Q: A tryptophan sits in a loop at the very end of the target, a helicase associated domain-containing protein from Streptomycetaceae. What surrounds it, and how does a nanobody meet it?

The target, possibly one domain of the protein: MAFRSAVSAPAAAGPEVSHAEKEQRNLATAAQFRAREGHLNVPRKHKETLALPDGTTVEVGLGLFITNSRSHCGDIPAARAARLTELGMRWA

The starting nanobody: EVQLVESGGGLVQAGGSLRLSCAASGSISSIYFMGWYRQAPGKQRVVVASINRKGGTAYSNSVKGRFTISRDNAKNTVYLQMNSLKPEDTAVYYCWLIDGDGDLYWGQGTQVTVSS

The two are predicted to dock like this:
Amino acid sequence: MAFRSAVSAPAAAGPEVSHAEKEQRNLATAAQFRAREGHLNVPRKHKETLALPDGTTVEVGLGLFITNSRSHCGDIPAARAARLTELGMRWA
Amino acid sequence: EVQLVESGGGLVQAGGSLRLSCAASGSISSIYFMGWYRQAPGKQRVVVASINRKGGTAYSNSVKGRFTISRDNAKNTVYLQMNSLKPEDTAVYYCWLIDGDGDLYWGQGTQVTVSS
């Protein structure tokens, strides 16, 4: 599911959020931040609220996601590298 | 300094195929990612395909099943095999590369035009 609510998970962050779903949420918040701020210089401690299609929300540690992606640049998935680069990520 | 040189673009009829190549040259310490973006007239540059240093690939939904990215590490070259081309694939295709220092490089682009 490209952009699916975590409705299968309980409102209290259910146990069934897959790595793929978590990745999609991280990338969605990166896109949301970029659209709002015009850049992807995200403070390390920043958390971004993501509204899901079912009307619920989740809080995503976007600052940590960006920081960890930069720190592990050579080892992250190709899809993440490509999407973050599209959004203006500075890797150096 | 890294230079990227694209080749293989051109004019092709819908349903046809093209193979793009992008060779990286210069002082290359290592290559973490290579890939392809495209930009249609008046549109933003968007992801087409990417490949990491371990051979893991990713594709946009619009090209999955039709395009294949591959990499020749000995030649520092990435390829994009484009099959079943559609008029909406018409764009300038840009090679990109992220090296081991985290530096991002772009090619000059190669035009792909798909006529119906």

A: Numbering sequentially along each chain, that is the target's Trp91. The site also includes a loop from Cys73 to Pro77 and an alanine-rich helical stretch from Ala78 to Glu86. The nanobody's CDR1 and CDR2 meet that loop and the start of the helix, its framework lies along the helix, and CDR3 reaches Trp91. All structures and binding effects here are computed, not measured.

Q: What is the expected binding outcome of T57I, in CDR2?

A: Probably improved binding, so the edit is kept. The binder's Thr57 only grazes the target's Ala78, and isoleucine makes no steady contact. The binder's Val47 also stops packing against Glu86, and its Ser50 against Ala78. These contacts do not explain the gain.

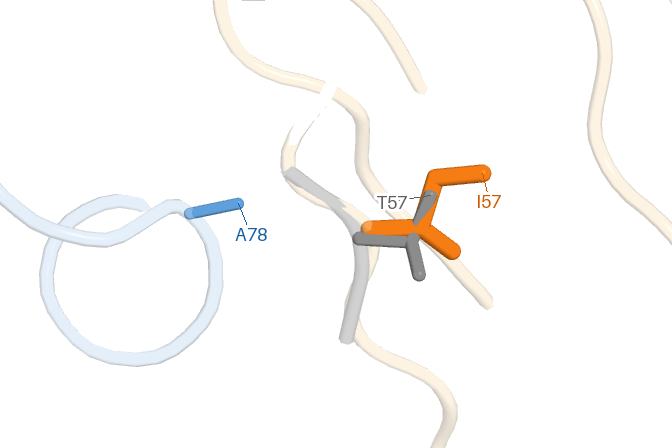
T57I near the target's Ala78, with the old side chain gray, the new one orange and target residues blue. Throughout, dashed lines are the polar contacts of just the one model drawn; the text goes by what most predictions agree on, which may be fewer bonds.

Q: Does R53H, also in CDR2, sacrifice binding strength?

A: Yes, predicted strength falls far below the best design so far. The binder's Arg53 rests against the target's Gly74, hydrogen-bonds to its backbone and forms a salt bridge with Asp75. Histidine keeps only the hydrogen bond, probably because it is shorter and mostly uncharged.

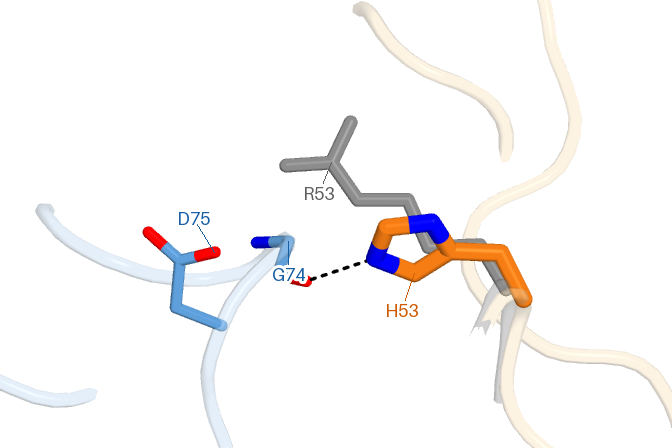
R53H with the target's Gly74 and Asp75.

Q: Would the R53S mutant be a stronger or a weaker candidate?

A: Weaker, the predictions suggest, so arginine stays. Serine merely brushes the target's Gly74, with neither hydrogen bond nor salt bridge. The contacts leave unclear why it costs less than histidine.

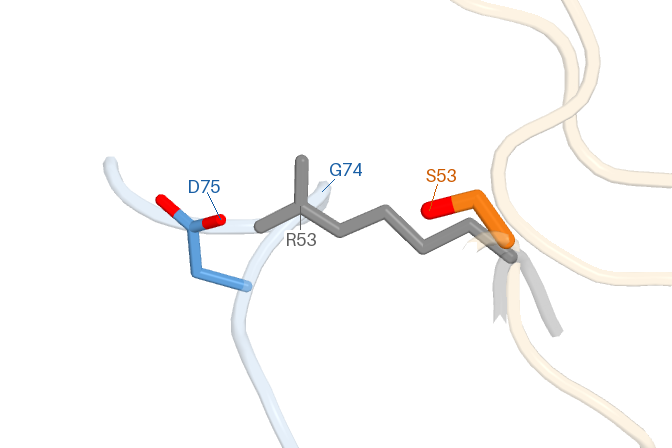
R53S beside the target's Gly74 and Asp75.

Q: Is the effect of N52S on affinity positive, negative, or null?

A: Positive in the prediction, and it carries forward. In CDR2, Asn52 packs against the target's Ala78, whereas serine hardly reaches it. A smaller side chain may let the loop settle more comfortably, though no new contact accounts for the improvement.

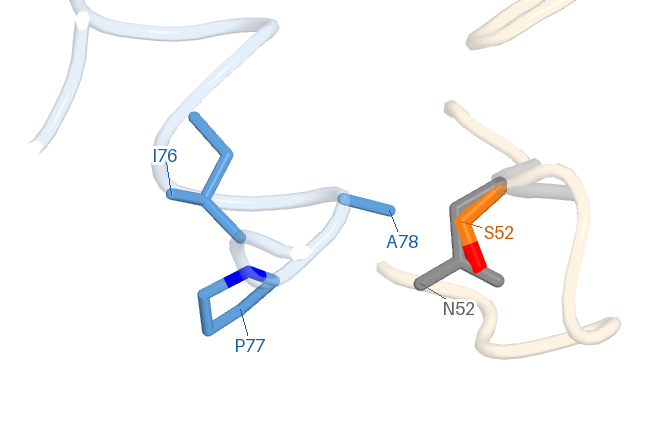
N52S with the target's Ile76, Pro77 and Ala78.

Q: Tighter or looser binding after G56R?

A: Much looser, as modelled. Gly56 of CDR2 lightly touches the target's Ala78, and with arginine no reliable bound arrangement emerges. Glycine permits backbone angles that other residues resist, which this turn may need.

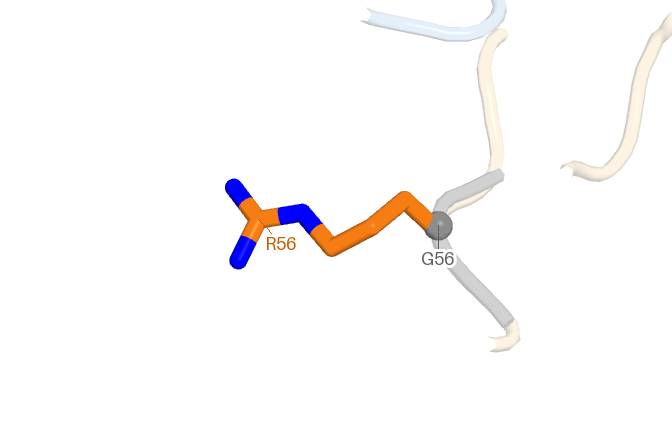
G56R laid onto the earlier design's pose, with no target residue close enough to draw.

Q: What is the expected outcome of I98L, in CDR3?

A: Probably improved binding, making this the best design so far. The binder's Ile98 lies against the target's Trp91, while leucine reaches both Trp91 and Cys73. The binder's Trp96 also gains contact with Thr85. Branching farther from the backbone seems to let leucine span the two target loops.

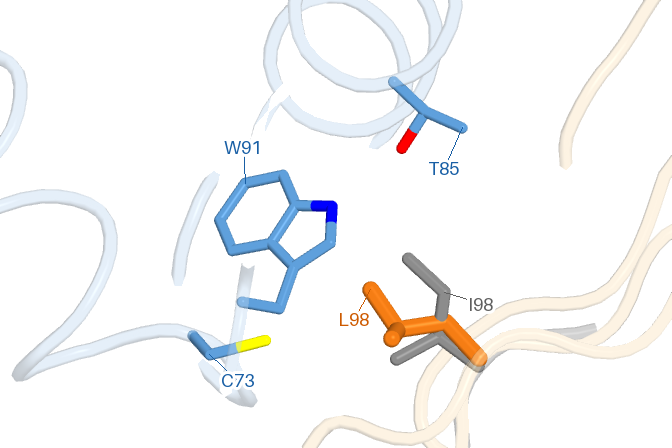
I98L with the target's Cys73, Thr85 and Trp91.

Q: Does L98V give up binding strength?

A: Yes, a great deal of predicted strength, so leucine stays. Valine holds the target's Trp91 but loses Cys73, consistent with a need for reach. The binder's Val46 loses Glu86 too. Its Phe33 gains contact with Gly74, and its Gly102 a backbone hydrogen bond with Ala92, but these apparently do not compensate.

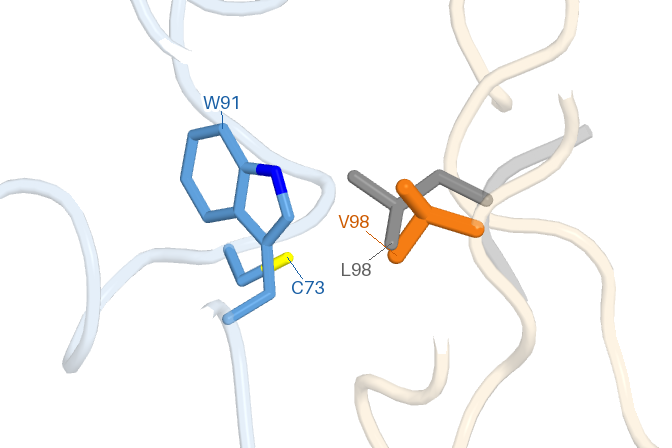
L98V beside the target's Cys73 and Trp91.

Q: Would L104Y make a stronger or a weaker candidate?

A: Far weaker, by prediction. Leu104 of CDR3 nestles against the target's Thr85 and Trp91, and the tyrosine mutant finds no convincing placement. Its long, rigid ring may not fit there.

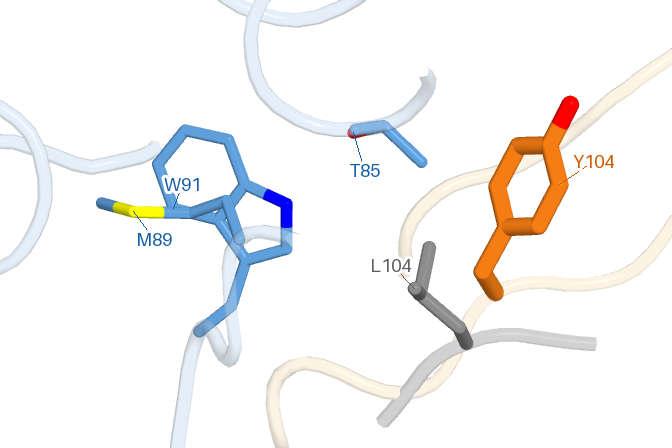
L104Y with the target's Thr85, Met89 and Trp91.

Q: Is the effect of I51V positive, negative, or null?

A: Essentially null for predicted affinity, and the edit is not kept. Both side chains at this CDR2 position only skim the target's Ala78, so the missing carbon probably matters little to the interface.

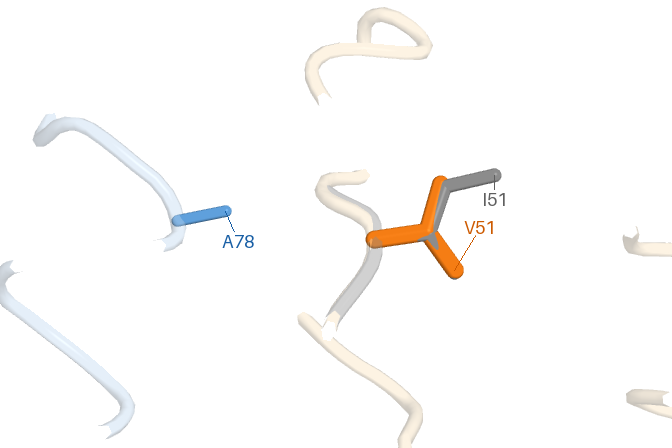
I51V near the target's Ala78.

Q: Tighter or looser after S50R?

A: Much looser, the prediction says. Ser50 of CDR2 hydrogen-bonds to the backbone of the target's Ala78, while the arginine mutant has no dependable binding pose. So close to the helix, there is probably no room for a long, charged side chain.

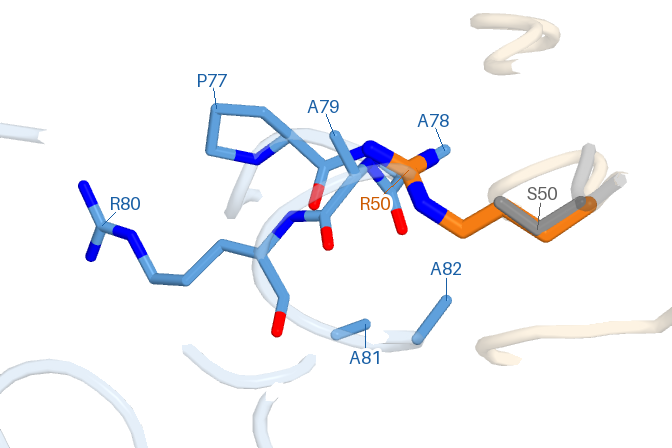
S50R laid onto the earlier design's pose, with the target's Pro77 through Ala82.

Q: What is expected of F33L, in CDR1?

A: Probably greatly diminished binding. The binder's Phe33 covers the target's Cys73, Ile76, Ala78 and Ala81, and with leucine the complex cannot be modelled with confidence. This nonpolar patch seems to need the breadth of a ring.

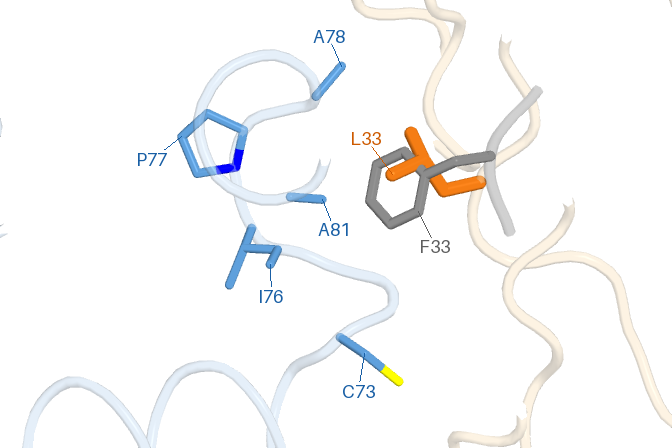
F33L with the target's Cys73, Ile76, Pro77, Ala78 and Ala81.

Q: Does R53Q sacrifice binding strength?

A: Yes, the predicted loss is large. Glutamine makes only glancing contact with the target's Gly74, without arginine's hydrogen bond or its salt bridge to Asp75. The binder's Phe33 also loses Cys73, though its Val47 regains Glu86. All three replacements lose the salt bridge, suggesting that charge and reach matter here.

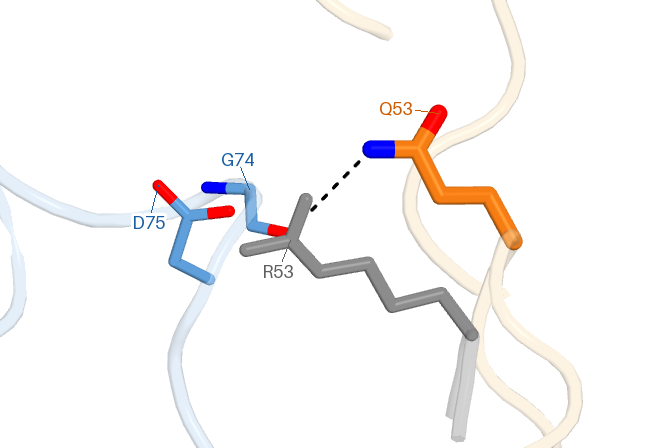
R53Q beside the target's Gly74 and Asp75.

Q: Would the L104I mutant be a stronger or a weaker candidate?

A: Stronger, it seems from the prediction, and it becomes the best design so far. Isoleucine keeps leucine's contact with the target's Trp91 but gives up Thr85, while the binder's Ser50 packs against Ala78 again. The different branching may seat the nanobody better, although the contacts do not settle it.

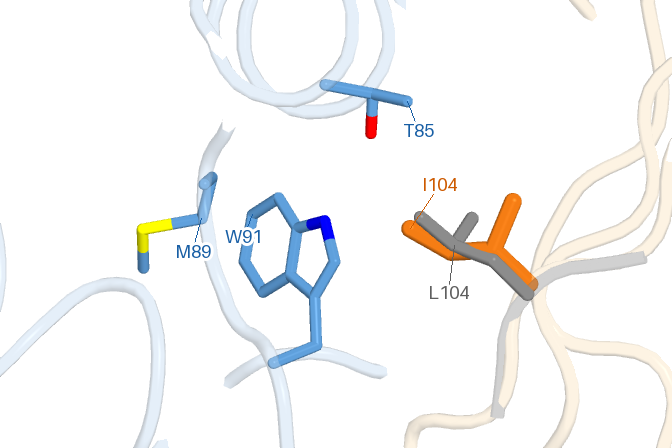
L104I with the target's Thr85, Met89 and Trp91.

Q: Is the effect of G102T on affinity positive, negative, or null?

A: Strongly negative, as computed. Gly102 of CDR3 sits at the fringe of the target's Trp91 and Ala92, and threonine leaves the binding pose uncertain. Its branched side chain may suit this turn poorly.

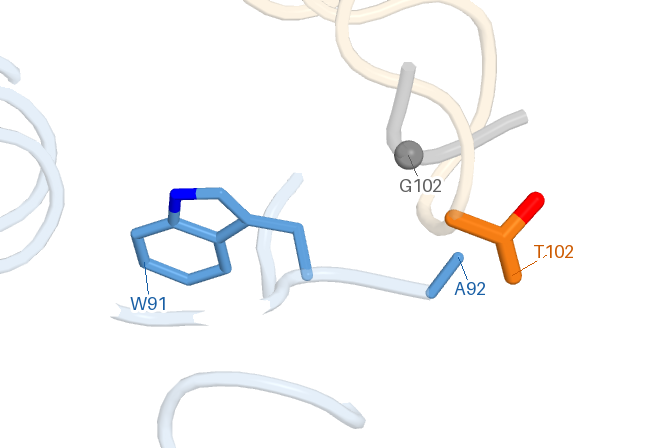
G102T near the target's Trp91 and Ala92.

Q: Tighter or looser after G102P?

A: Neither, really, in the prediction, so glycine stays. Proline fits more closely against the target's Trp91 and Ala92, but the binder's Phe33 loses Cys73, and the two effects may cancel. Since proline is tolerated, threonine's problem is unlikely to be size alone.

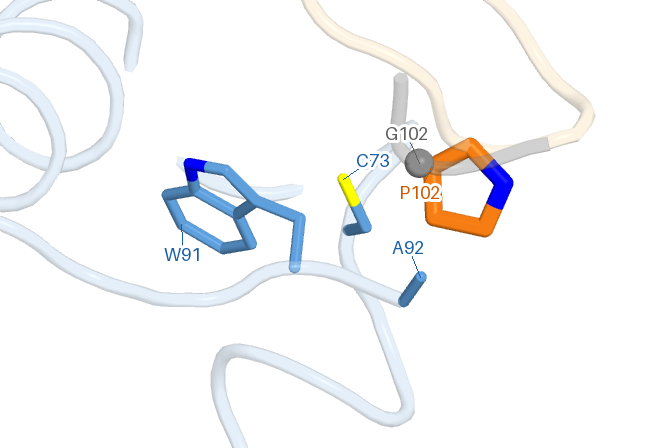
G102P with the target's Cys73, Trp91 and Ala92.

Q: What is the expected outcome of Y32S, in CDR1?

A: Probably much poorer binding, so tyrosine stays. The binder's Tyr32 lies across the target's Cys73 and Gly74, whereas serine just grazes Gly74. The binder's Val47 picks up Glu86, but that seems no substitute for a ring against the loop.

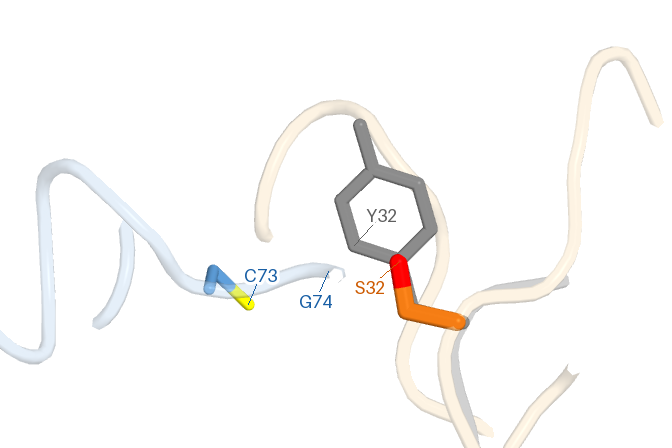
Y32S beside the target's Cys73 and Gly74.

Q: Which design comes out best overall?

A: The one carrying T57I, N52S, I98L and L104I. It is predicted to bind far better than the start, with a confidently modelled interface.

Its sequence: EVQLVESGGGLVQAGGSLRLSCAASGSISSIYFMGWYRQAPGKQRVVVASISRKGGIAYSNSVKGRFTISRDNAKNTVYLQMNSLKPEDTAVYYCWLLDGDGDIYWGQGTQVTVSS

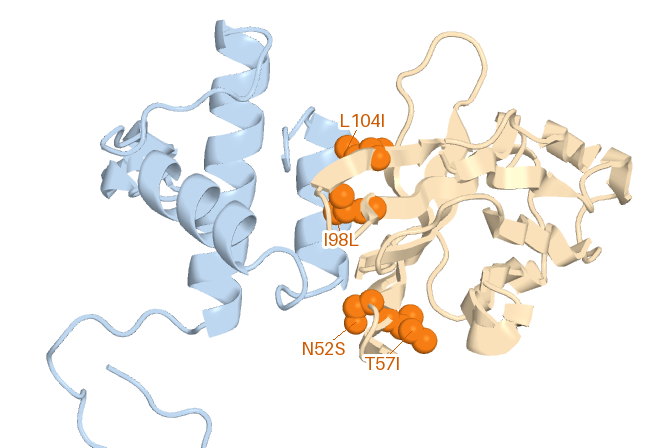
The final complex, with the target pale blue, the binder pale orange and side chains that differ from the start as orange spheres.

Q: What does this target want from a binder?

A: Along the target's Cys73 loop, the predictions favor aromatic rings at binder positions 32 and 33, and arginine at 53 to engage Gly74 and Asp75. The binder's Lys54 also pairs with Asp75, though it is not varied.

Near the target's Ala78, they favor small residues in the binder: serine at 50 and 52, and glycine at 56. Isoleucine at 57 helps for unclear reasons. The binder's Tyr37, Val46, Val47, Ala58, Trp96 and Trp106 cover the helix, but their importance is untested.

Around the target's Trp91, they favor aliphatic side chains of a particular shape: leucine at binder position 98, which also reaches Cys73, and isoleucine at 104, with glycine or proline at 102. They argue against shrinking binder residues 32, 33 or 98, losing the charge at 53, or placing arginine at 50 or 56, threonine at 102 or tyrosine at 104.